# A minibinder for a Streptomyces I36 peptidase inhibitor

A tryptophan, flanked by a second one on the same strand, was the landmark of this site on a Streptomyces protein of peptidase inhibitor family I36. The structures were predictions, and every effect on binding was a computational judgment of the modelled interface, with nothing measured.

Target sequence: MNARRKFLSVGAATVAALGATLVTAPDASARSMRGCDFPRVCFYKTQADYDAHRPTAAYKDVTSGFQKLGSRARGSVKAVNTRNDDGAIVTFANKPGTVCVQADSWWHFGSDVVTHIRIVDSPTC

Starting binder, 90 residues: MLSFYNKKGNTIYEFEIGLAKIDDKKKIQGLYRIITVKDGKIIESTELLLNKKEIKEILKELKKEPLKEETGISFEEFEKELNKIKKEYQ

The landmark was the target's W106. In the starting model, the binder's second strand made backbone hydrogen bonds to it and to the target's C100 and Q102, while the third and fourth strands offered side chains to the target's W106, W107 and H108. A script chose the changes, and each mutant was built on and compared with the baseline, the best design up to then.

## The strand pairing and its flanks

The first mutant was I22F/Y32F/G72M. Binder I22 lay against the target's V99 and W107, Y32 grazed target F7, and G72 had no lasting contact. Predicted affinity decreased, and no reliable binding pose emerged. A rigid phenyl ring may have fitted poorly where isoleucine sat, though the other changes could also have been responsible.

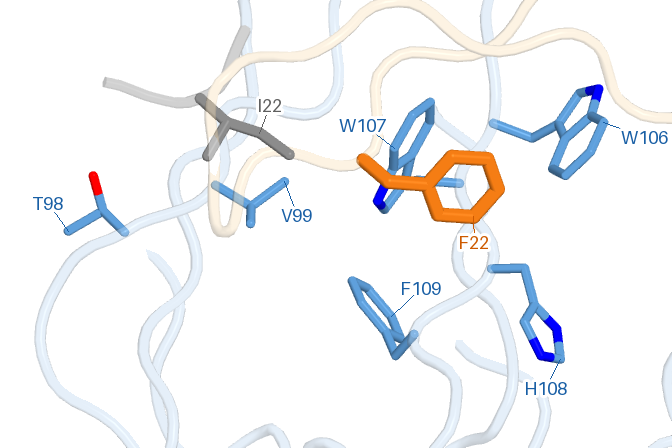
I22F overlaid on the baseline pose near target V99 and W107, with the old side chain gray, the new one orange and target residues blue. Each close-up shows one of several predicted models, with close polar atoms joined by dashes; some don't hold up in repeat predictions, and the text doesn't count them.

In K21R/I42M/E69K, only binder K21 had been in steady contact, pairing its backbone with target C100 and resting against that residue. This mutant lowered predicted affinity and could not be placed with confidence. Arginine kept the charge but had a broader tip, possibly awkward beside the paired strands.

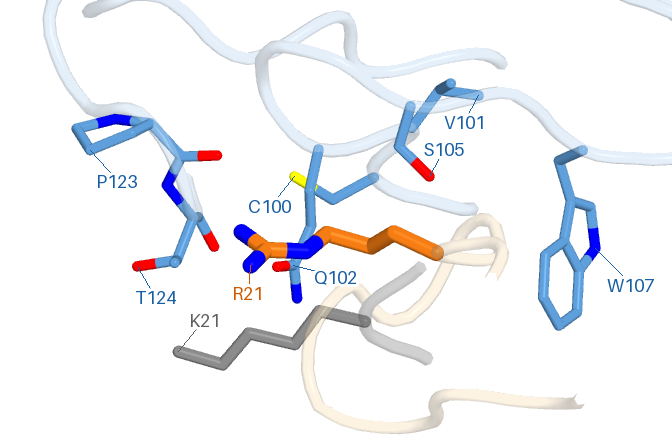
K21R overlaid on the baseline pose near target C100, Q102 and T124.

K21Q/L48Q/E65K changed the same lysine, along with binder L48, which touched target F7, and E65, which was off the interface. Predicted affinity increased greatly, and the mutant became the baseline. The pose shifted: Q21 kept the backbone pairing with C100 and met target T124, while Q48 and K65 made no stable contacts. A shorter, neutral side chain may have suited the strand edge, but the gain could not be assigned to one change.

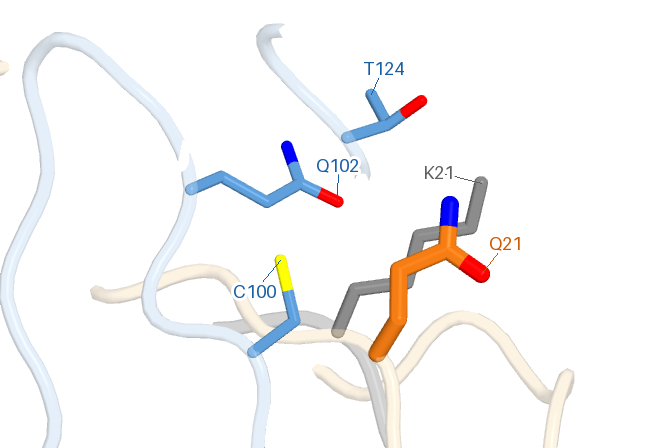
K21Q with target C100, Q102 and T124.

Y5R/L19H/A20S/Y89F reached the middle of the pairing. Binder L19 made backbone hydrogen bonds to target Q102, S105 and W106, A20 sat against W107, and Y89 hydrogen-bonded to Q102; Y5 had no steady partner in this baseline. Predicted affinity fell steeply, leaving no trustworthy pose. Polar groups at 19 and 20 may have been costly to bury, and phenylalanine lacked the hydroxyl that Y89 had offered.

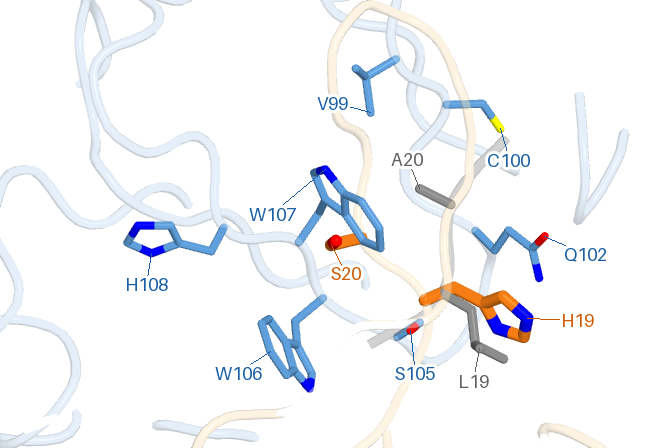
L19H/A20S overlaid on the baseline pose near target Q102, S105, W106 and W107.

## The face over the tryptophans and the helix

D24G/L49M/E81K/K86L altered one interface residue, binder L49, which rested on target H108. The result was an increase in predicted affinity, and this mutant took over as the baseline. M49 reached W106 as well as H108, while the other new residues stayed clear of the target. Methionine's long, flexible chain plausibly fitted both rings, although it was not tested alone. In this baseline, binder Q21 also hydrogen-bonded to target Q102, and Q48 lay along target F7, V10 and G11.

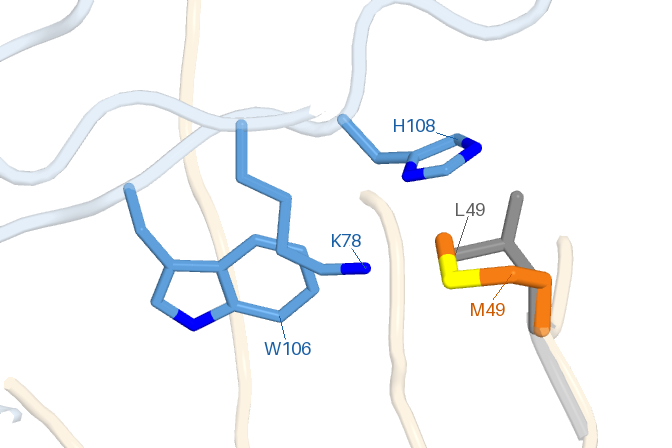
L49M with target K78, W106 and H108, the earlier binder overlaid on the new pose.

Next came I17D/E47V/Y89G. Binder I17 made a backbone hydrogen bond to target W106, E47 sat near the like-charged D51, and Y89 leaned on and hydrogen-bonded to Q102. A large decrease in predicted affinity followed, with no dependable pose. Aspartate and glycine favor strands and packing less than the residues they replaced, which may have outweighed any relief of charge repulsion.

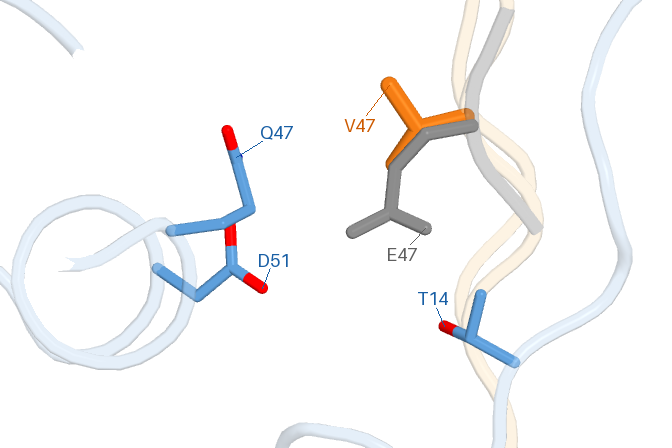
E47V overlaid on the baseline pose near target T14, Q47 and D51.

L19Y/I28E/T46S/E57S revisited binder L19, with its backbone bonds to target Q102, S105 and W106. I28 and T46 only brushed target W107 and A13, and E57 had no steady contact. Predicted affinity dropped sharply. In a shifted pose, Y19 lost the backbone pairing with W106, M49 left that ring, and Y89 lost Q102, despite some new contacts elsewhere. Like histidine earlier, a ring at 19 may have fitted less well than leucine.

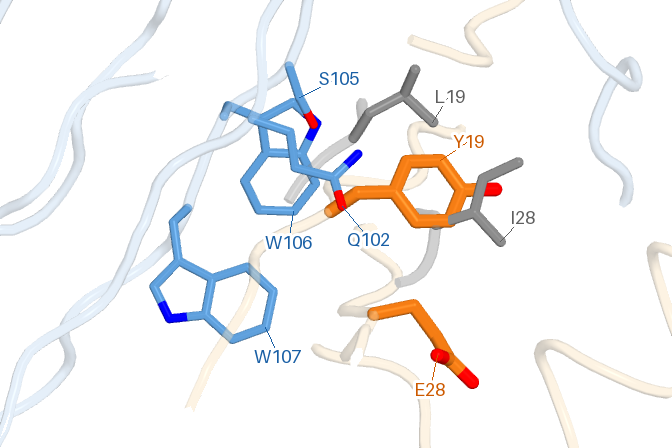
L19Y/I28E with target Q102, S105, W106 and W107.

A20Q/D23L/R33E/E47V combined changes at the tryptophans and the target's helix. Binder A20 touched W107, D23 grazed T98, R33 formed a salt bridge with D51 while lying near the like-charged R34, and E47 was close to D51. The mutant was far lower in predicted affinity. E33 bridged to R34 but now faced D51, trading one repulsion for another, and V47 met target Q47. Q20 added contacts with V99 and Q102, yet binder I22 lost W107 and Q29 lost H108, suggesting that the larger residue displaced its neighbors.

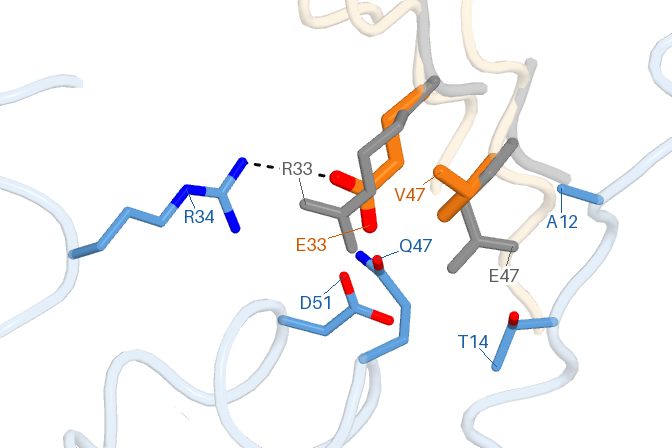
R33E/E47V with target R34, Q47 and D51.

In L31V/Y32F/E57K, binder L31 had spanned the target's Y50 and W106, whereas Y32 and E57 had no steady partners. Predicted affinity decreased greatly. The pose moved, and V31 touched W106 alone. Valine was probably too short to cover both aromatic rings.

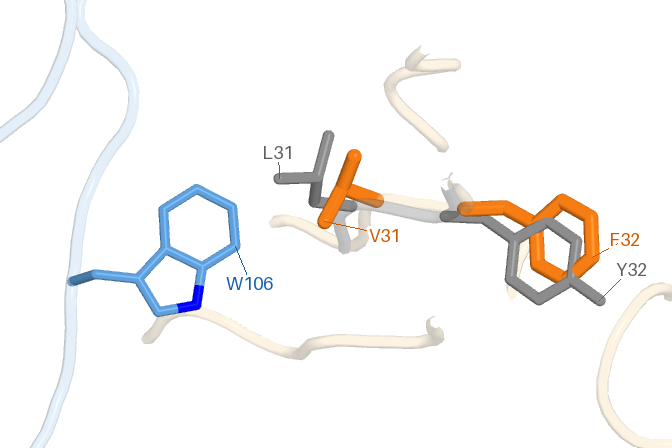
L31V/Y32F with target W106, the earlier binder overlaid on the new pose.

## The strand edge beside W107

A20L/Q21E/K27R changed binder A20 and K27, both against target W107, and Q21, which bonded to C100 and Q102. This brought a steep loss of predicted affinity. L20 touched V99, C100 and V101 in addition to W107, but I22 again lost W107 and Q29 lost H108. E21 kept only its backbone pairing, and R27 hardly reached the tryptophan. The extra contacts at 20 seemed to come at the expense of the surrounding fit.

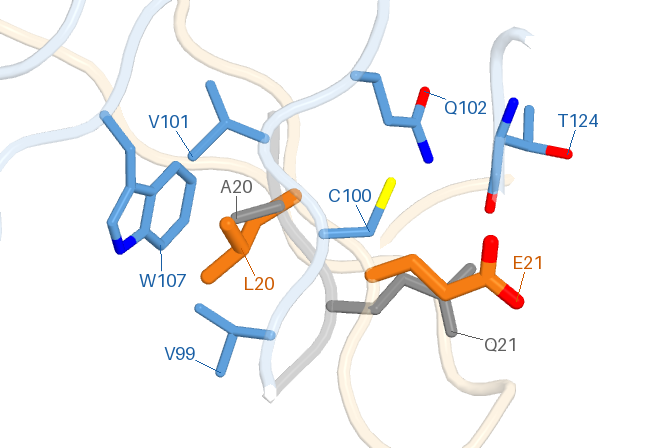
A20L/Q21E with target V99, C100, V101, Q102 and W107.

For I17V/A20T/K41H/M49W, the old contacts were binder I17's backbone bond to target W106, A20 on W107, K41 on G19, and M49 on W106 and H108. Predicted affinity was much reduced, and the model settled on no convincing pose. Branched threonine at 20 or bulky tryptophan at 49 could each have crowded the target's rings.

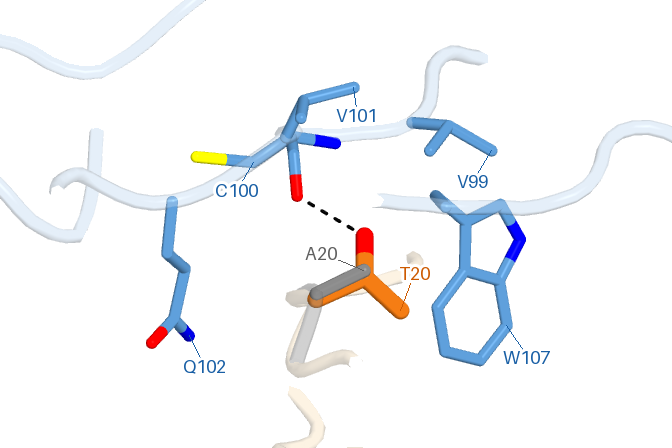
A20T with target V99, C100, Q102 and W107.

I17R/Q21Y/I34W/Q48M replaced binder I17, backbone-bonded to target W106; Q21, bonded to C100 and Q102; I34, which skimmed L8; and Q48, which lay on F7, V10 and G11. Predicted affinity went down by a wide margin. The backbone bonds at 17 and 21 survived a shift in pose, but Y21 touched Q102 and T124 without the hydrogen bond to Q102. Neither W34 nor M48 held a contact. Losing what the two glutamines supplied was one plausible cause.

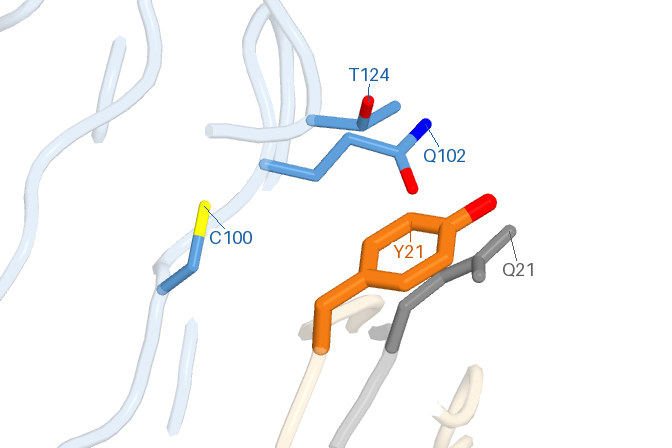
Q21Y with target C100, Q102 and T124, the earlier binder overlaid on the new pose.

## The charged patch at R34 and D51

E16F/R33Q/E47F removed three binder charges. E16 had formed a salt bridge with target R34, hydrogen-bonded to Y50 and touched W106; R33 had bridged to D51; and E47 had been near D51. The decrease in predicted affinity was large. F16 kept only W106, Q33 just reached target R4, and F47 found no partner. The pose shifted and L19 lost its pairing with W106, so the salt bridges may have helped hold the strands in position.

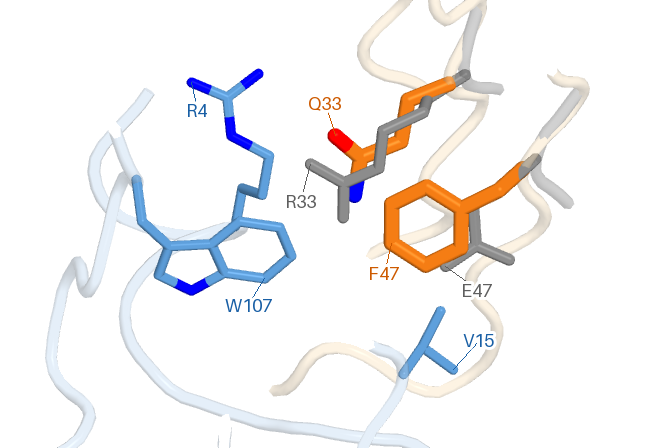
R33Q/E47F with target R4, V15 and W107, the earlier binder overlaid on the new pose.

E14Q/E16I/E47Y/E57Q replaced both binder glutamates that bridged to target R34, plus E47 near D51 and the non-contacting E57. Predicted affinity declined heavily, and no credible pose remained. R34 was left without either acidic partner, and isoleucine could not hydrogen-bond to Y50, which together offered a likely explanation.

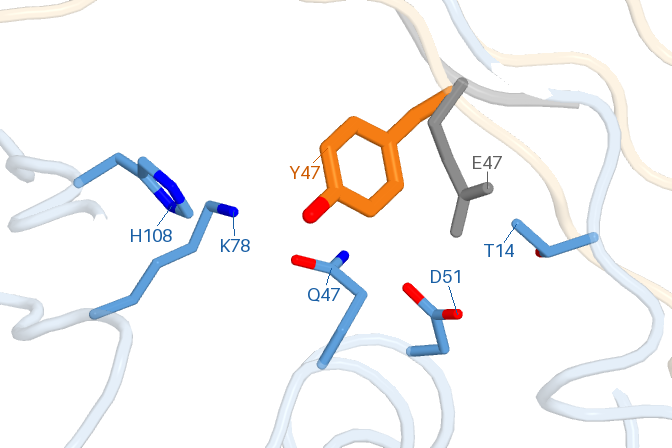
E47Y overlaid on the baseline pose near target Q47, D51 and K78.

## The rim and the target's N-terminal loop

Q21K/L31P/Q48L restored two starting residues and added a proline. Binder Q21 had bonded to target C100 and Q102, L31 had covered Y50 and W106, and Q48 had followed F7, V10 and G11. Predicted affinity suffered a large decrease. K21 lost Q102, P31 lost Y50, and L48 only grazed R4 and F7, although E47 gained a salt bridge to target K78. Proline, lacking a backbone NH, may also have distorted the strand, so this was no clean test of the glutamines.

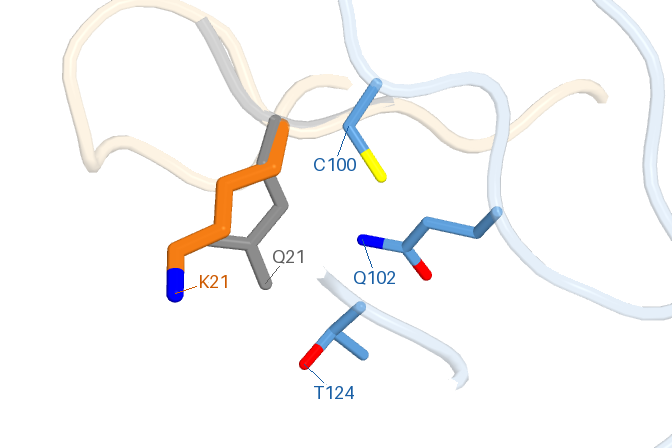
Q21K with target C100, Q102 and T124.

Y32F/T46V/E47A/E57K involved few contacts: binder T46 brushed target A13, E47 was near D51, and the other two had no steady partners. Predicted affinity decreased sharply, with no well-defined pose. The contacts did not explain this, since removing E47 should have eased a repulsion.

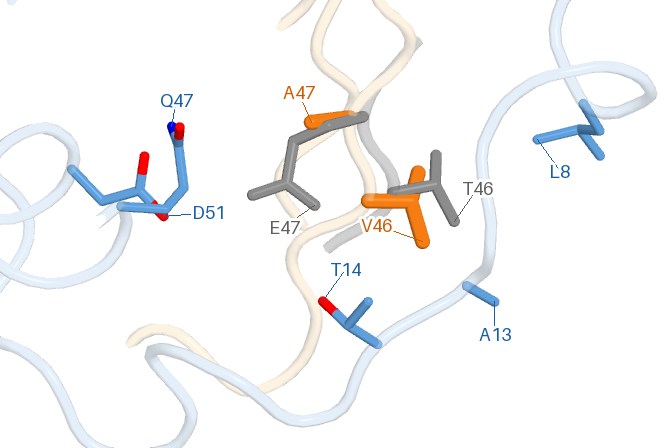
T46V/E47A overlaid on the baseline pose near target A13, Q47 and D51.

In Y5V/A20I/E47W, binder Y5 had rested on target A25, A20 on W107, and E47 had been beside D51. Here predicted affinity came out far lower. The pose changed, V5 lost its contact, and W47 met target Q47. I20 spread over V99, C100, V101 and W107, while I22 lost W107 and L19 stopped resting on Q102. As with glutamine and leucine, added bulk at 20 appeared to push I22 off the tryptophan.

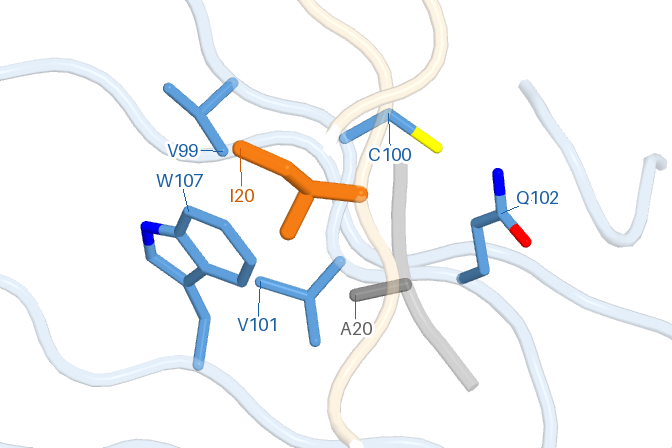
A20I with target V99, C100, V101 and W107.

## The whole interface

The best design combined K21Q/L48Q/E65K with D24G/L49M/E81K/K86L. Its predicted affinity was far above that of the start, and its interface was modelled with confidence.

Final sequence: MLSFYNKKGNTIYEFEIGLAQIDGKKKIQGLYRIITVKDGKIIESTEQMLNKKEIKEILKELKKKPLKEETGISFEEFEKKLNKILKEYQ

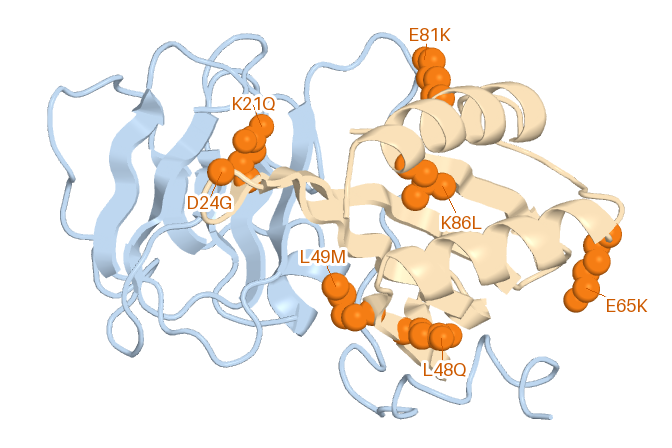
The final complex, with the target pale blue, the binder pale orange and side chains that differ from the start as orange spheres.

Because changes always came in groups, preferences at single positions remained inferences. The predictions favored a binder strand whose backbone paired with target C100, Q102 and W106, carrying leucine at 19, a small alanine at 20 and a neutral glutamine at 21, with Y89 also bonding to Q102. Around the target's aromatic residues they favored aliphatic side chains of the right reach: I22 on V99 and W107, L31 across Y50 and W106, and M49 across W106 and H108. Binder K27 and Q29 completed the cover of W107.

At the edges, the predictions favored acidic E14 and E16 facing target R34, basic R33 facing D51, and Q48 along the N-terminal loop. They disfavored mutants with anything larger than alanine at 20, rings at 19, a shorter residue at 31, or broken salt bridges. Every mutant that replaced binder E47 also lost predicted affinity, so its apparent repulsion with D51 was not sufficient reason to remove it.